Fitting a helical minibinder to a DUF1778 protein

The site on this DUF1778 domain-containing protein, from a marine sediment metagenome, poses a problem of mixed chemistry. Its helices expose leucine, alanine and phenylalanine, with arginines nearby and a tryptophan in an adjoining loop. A binder has to cover the nonpolar surface while accommodating the polar groups around it. All structures and outcomes here are computed, and none has been measured.

Target sequence: MKRDQRIGVNLNHDERELLEQIASASGLRLGEFLRTSAMSVPYQMARLHRAAREALAQFYAIRSETNPNAVRILAETYQCADSVSHRWSFLIV

Starting binder sequence: SERKEKLIKELLEILKELIEKMPAAEDMINEIEESDPELAEELREELEASKKLAKVIRAAIISLSQ

The 66-residue binder meets the target with two helices. Each variant is built on, and compared with, the best design so far, called the reference. Edited positions always belong to the binder.

Variant 1. Serine in place of Lys21, leucine in place of Ala24 and glutamine in place of Ser50 together decrease predicted affinity. In the reference, Lys21 and Ala24 of the first helix lie against target Gln44 and near Val41, respectively, while Ser50 of the second hydrogen-bonds to target His49 and Trp88. Glutamine may be too long to keep those bonds, but the variant has no reliable placement and the edits cannot be separated.

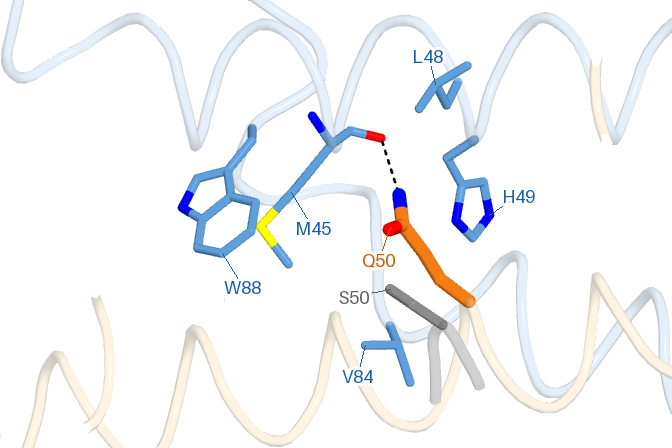
Glutamine in place of Ser50 near target His49 and Trp88, with the old side chain gray, the new one orange and target residues blue. Throughout, dashed lines are the polar contacts of just the one model drawn; the text follows the consensus of the predictions, so the two can differ.

Variant 2. With glutamine in place of Ala24, computed binding is about the same. Both side chains only graze target Val41, which suggests that this first-helix position is peripheral enough to tolerate a longer, polar residue. The reference keeps alanine.

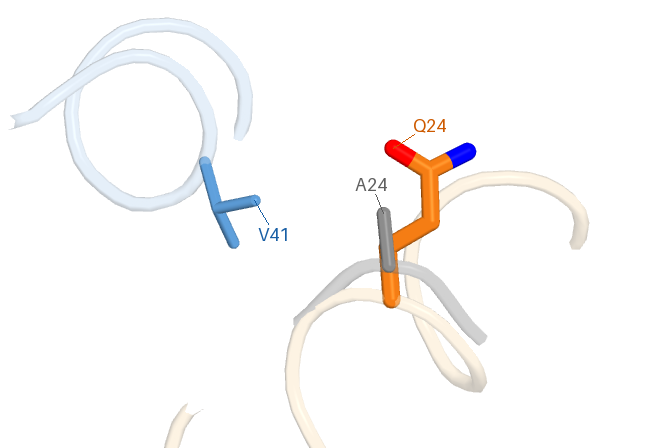
Glutamine in place of Ala24, with target Val41.

Variant 3. Threonine in place of Glu17, in the first helix, is disfavored by the calculation. Glutamate forms a salt bridge with target Arg47 and rests against Leu48. The short, neutral threonine keeps only the leucine contact, and the distant bridge from binder Glu46 to target Arg87 also disappears. Lost charge pairing is the likely cost.

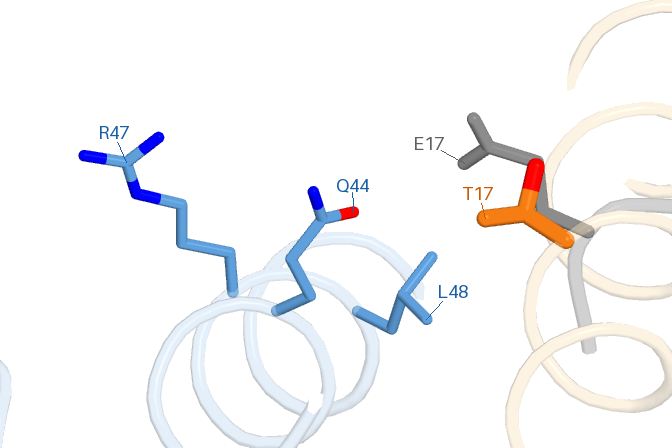
Threonine in place of Glu17, with target Gln44, Arg47 and Leu48.

Variant 4. Arginine in place of Lys21, glycine in place of Ala25 and arginine in place of Leu53 send computed binding sharply down. The model cannot settle on a complex. Leu53, in the second helix, normally nestles among target His49, Ala52 and Ala81, a largely nonpolar setting that would poorly suit a charge. Glycine may also loosen the first helix, so the blame cannot be assigned.

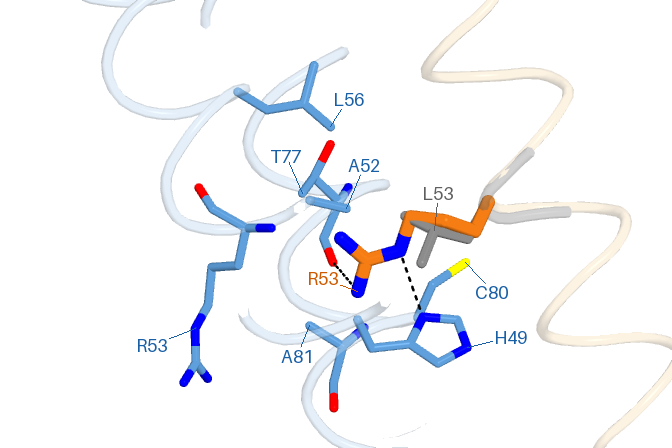
Arginine in place of Leu53, with target His49, Ala52, Arg53 and Ala81.

Variant 5. Leucine in place of Ile57 leaves predicted affinity essentially unchanged. This second-helix residue goes from brushing target Ala52 and Leu56 to lying firmly against them. Either hydrophobic isomer seems adequate, and isoleucine stays.

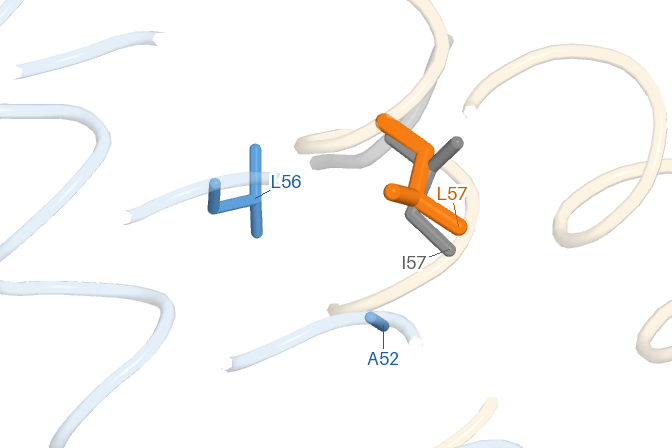
Leucine in place of Ile57, with target Ala52 and Leu56.

Variant 6. Lysine in place of Glu10, histidine in place of Ser63 and phenylalanine in place of Leu64 are strongly disfavored by the calculation. Glu10 of the first helix skims target Ala55 and Gln58 in the reference. At the end of the second helix, Ser63 and Leu64 both meet target Phe59, and the serine hydrogen-bonds to target Arg63. The new rings might crowd this corner, but without a dependable modelled complex that remains a guess.

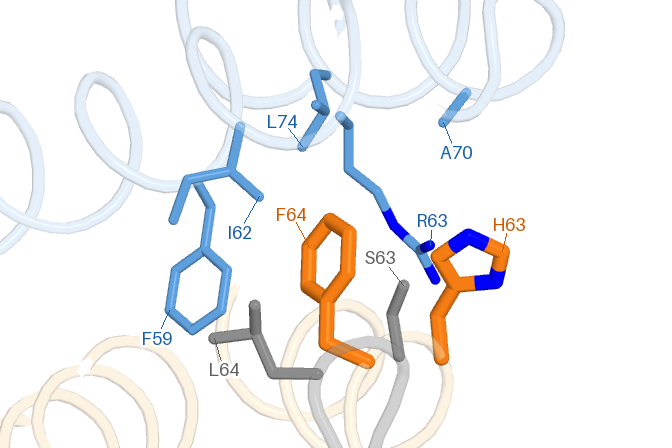
Histidine in place of Ser63 and phenylalanine in place of Leu64, with target Phe59, Ile62 and Arg63.

Variant 7. With isoleucine in place of Leu11 and phenylalanine in place of both Glu17 and Ser50, predicted affinity decreases steeply. No convincing arrangement emerges. Leu11, in the first helix, had covered target Ala55. Phenylalanine can supply neither the salt bridge of Glu17 nor the side-chain hydrogen bonds of Ser50, so these polar losses plausibly contribute.

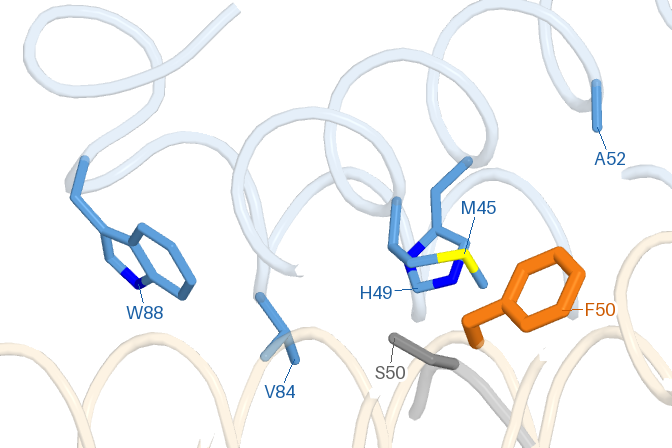
Phenylalanine in place of Ser50, with target Met45, His49 and Trp88.

Variant 8. Aspartate in place of Glu46 increases predicted affinity. The second-helix glutamate lies against target Val84, Arg87 and Trp88 and pairs its charge with Arg87. Aspartate gives up the valine but keeps the salt bridge and adds hydrogen bonding with Trp88, including its backbone. Binder Leu11, Leu43 and Ala49 also gain contact with target Leu56, Phe90 and Arg87, respectively. The shorter acid seems to seat the helix more snugly against the target loop. This variant becomes the reference.

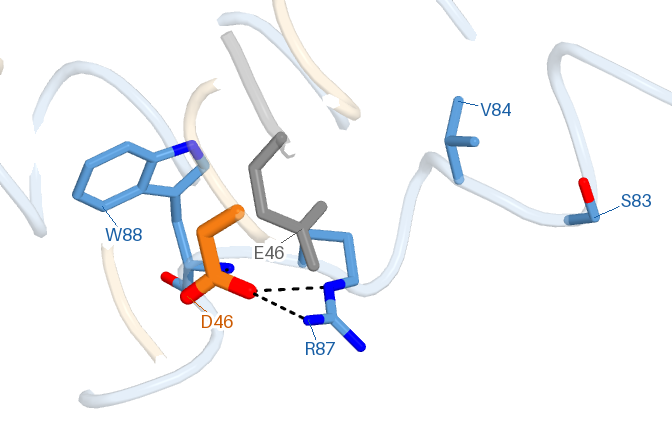
Aspartate in place of Glu46, with target Val84, Arg87 and Trp88.

Variant 9. Computed binding goes down with isoleucine in place of Ser63. The new side chain keeps target Phe59 and reaches Thr66, Ala70 and Leu74, but loses the hydrogen bond to target Arg63. Farther away, binder Leu43 leaves target Phe90 and binder Glu45 loses a salt bridge to Arg87. In this background, the added packing apparently fails to cover those losses.

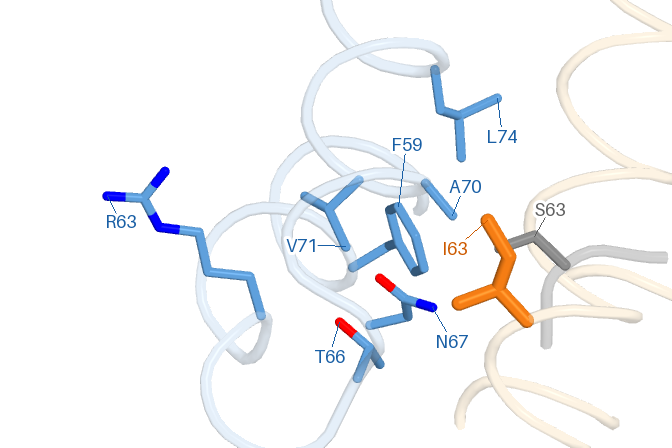
Isoleucine in place of Ser63, with target Phe59, Arg63, Thr66, Ala70 and Leu74.

Variant 10. Methionine in place of Leu11 decreases predicted affinity. It retains target Ala55 and Leu56 and extends to Phe59. Other contacts shift in both directions, with binder Leu18 leaving target Met45 and Leu43 leaving Phe90. The longer chain may nudge the helices out of their fit.

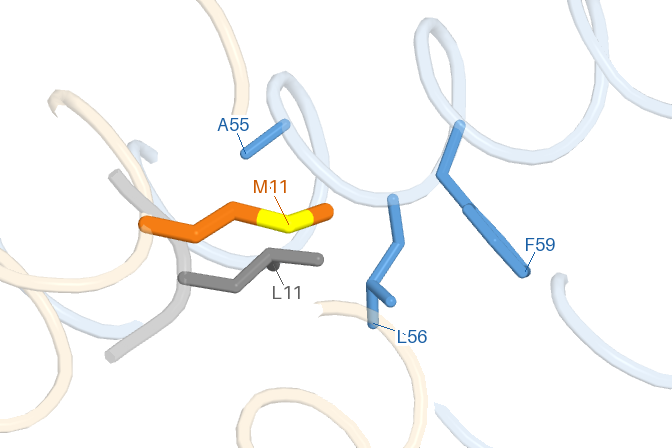
Methionine in place of Leu11, with target Ala55, Leu56 and Phe59.

Variant 11. Tryptophan in place of Arg3, glycine in place of Asp46 and serine in place of Val56 bring a large decrease in predicted affinity. The binder's position becomes uncertain. In the reference, Arg3 at the start of the first helix pairs with target Glu65, Asp46 holds the Arg87 loop, and Val56 in the second helix covers target Leu56, Thr77, Cys80 and Ala81. Each replacement removes chemistry suited to its neighbors, so any could matter.

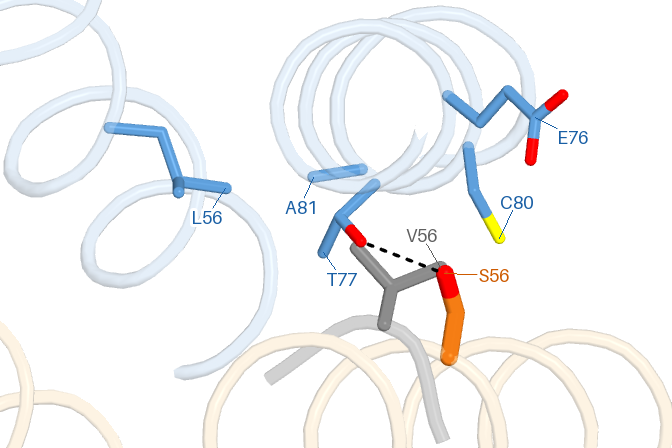
Serine in place of Val56, with target Leu56, Thr77, Cys80 and Ala81.

Variant 12. Phenylalanine in place of Ala25 is heavily disfavored by the calculation. Alanine, late in the first helix, sits just within reach of target Val41 and Trp88, whereas the ring presses on Val41 and Met45. Some contacts appear elsewhere, but Asp46 loses a backbone hydrogen bond with Trp88, Leu43 leaves target Phe90, and Arg3 parts from target Glu65. The bulk may act as a wedge.

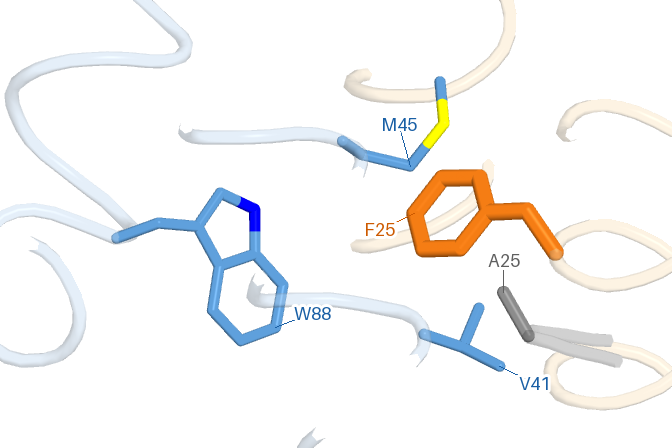
Phenylalanine in place of Ala25, with target Val41, Met45 and Trp88.

Variant 13. With lysine in place of Glu42, valine in place of Leu43 and isoleucine in place of Ser63, computed binding goes up. All lie in the second helix. Glu42 had grazed target Arg87, and lysine has no lasting partner. Valine keeps target Trp88 and Phe90, and Asp46 now reaches Phe90 too, perhaps because its smaller neighbor leaves room. Ile63 trades target Phe59 and Arg63 for Ile73. Since isoleucine alone was disfavored, its effect may depend on context, or the other edits may outweigh it. All three are carried into the new reference.

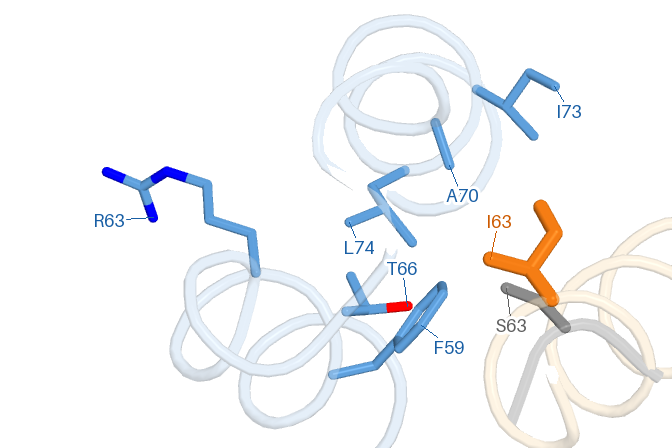
Isoleucine in place of Ser63, with target Phe59, Arg63 and Ile73.

Variant 14. Arginine in place of Leu47, valine in place of Ala49 and leucine in place of Ala60 make computed binding go down markedly. The resulting complex is poorly defined. Along the reference's second helix, Leu47 meets target Trp88, Ala49 meets Val84 and Arg87, and Ala60 lies near Leu56 and Phe59. Every edit adds bulk, and arginine adds positive charge near Arg87, so crowding and repulsion are both possible.

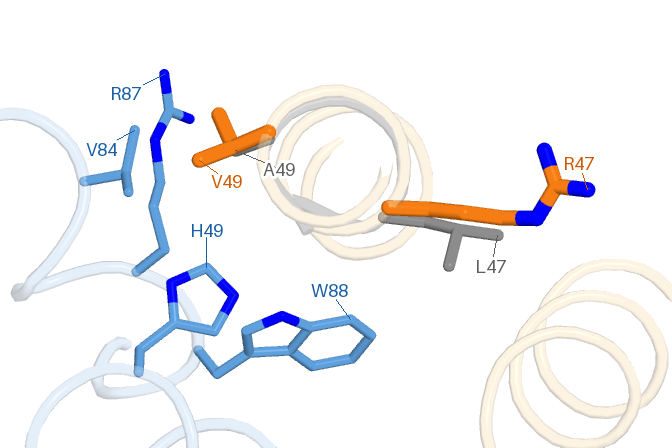
Valine in place of Ala49 and arginine in place of Leu47, laid onto the reference pose with target Val84, Arg87 and Trp88.

Variant 15. Predicted affinity decreases greatly with serine in place of Asp36. Neither residue, in the loop between the binder's helices, holds on to the target, so direct contacts do not explain this. Binder Leu18 and Lys21 lose target Met45, and Ala25 loses Trp88, hinting that aspartate may help position the helices.

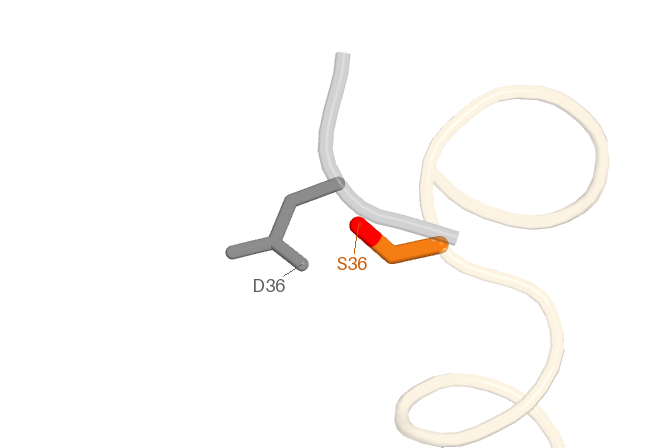
Serine in place of Asp36, with no target residue close enough to draw.

Variant 16. Aspartate in place of Glu10, asparagine in place of Leu11 and methionine in place of Lys21 are sharply disfavored by the calculation. Asp10 no longer reaches target Ala55, and Asn11 exchanges Ala55 and Leu56 for Phe59. Met21 keeps target Gln44 and Met45 and adds Leu48, but binder Leu18 loses Met45. A polar amide on the first helix's nonpolar face is a plausible culprit, though it is not tested alone.

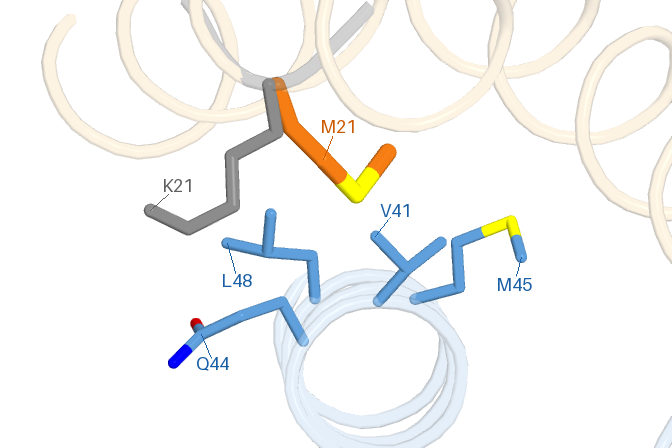
Methionine in place of Lys21, with target Gln44, Met45 and Leu48.

The best design overall is variant 13, which carries Lys42, Val43, Asp46 and Ile63. Its modelled interface is confident, and its predicted affinity is far above that of the start.

Final binder sequence: SERKEKLIKELLEILKELIEKMPAAEDMINEIEESDPELAEKVREDLEASKKLAKVIRAAIIILSQ

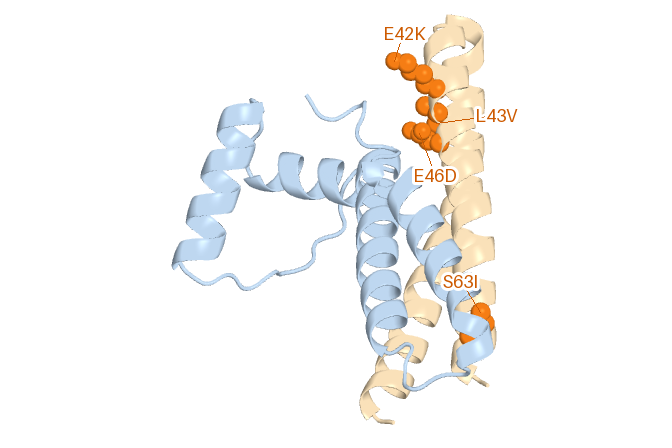
The final complex, with the target pale blue, the binder pale orange and side chains that differ from the start as orange spheres.

The predictions favor a binder with a closely fitted aliphatic face. Binder Leu7, Leu11, Ile14 and Leu18 cover the target helix from Met45 to Phe59, while Leu53 and Val56 reach the helix bearing Thr77 to Val84. Position 57 accepts leucine or isoleucine.

Around that face, the calculations favor acids opposite the target's arginines: Glu17 for Arg47, and the short Asp46 for Arg87 and the Trp88 backbone. The best design also keeps Arg3 against target Glu65, a small hydrogen-bonding Ser50 beside His49 and Trp88, and Val43 against Trp88 and Phe90. Ile63 is supported only together with Lys42 and Val43.

The predictions argue against an aromatic ring at position 25, methionine at 11, loss of the charge at 17, and serine at the outlying position 36. Grouped edits suggest, less firmly, keeping polar residues off the nonpolar face. Extra contacts at an edited position are not enough on this target, since several disfavored variants gain them while losing their hold elsewhere.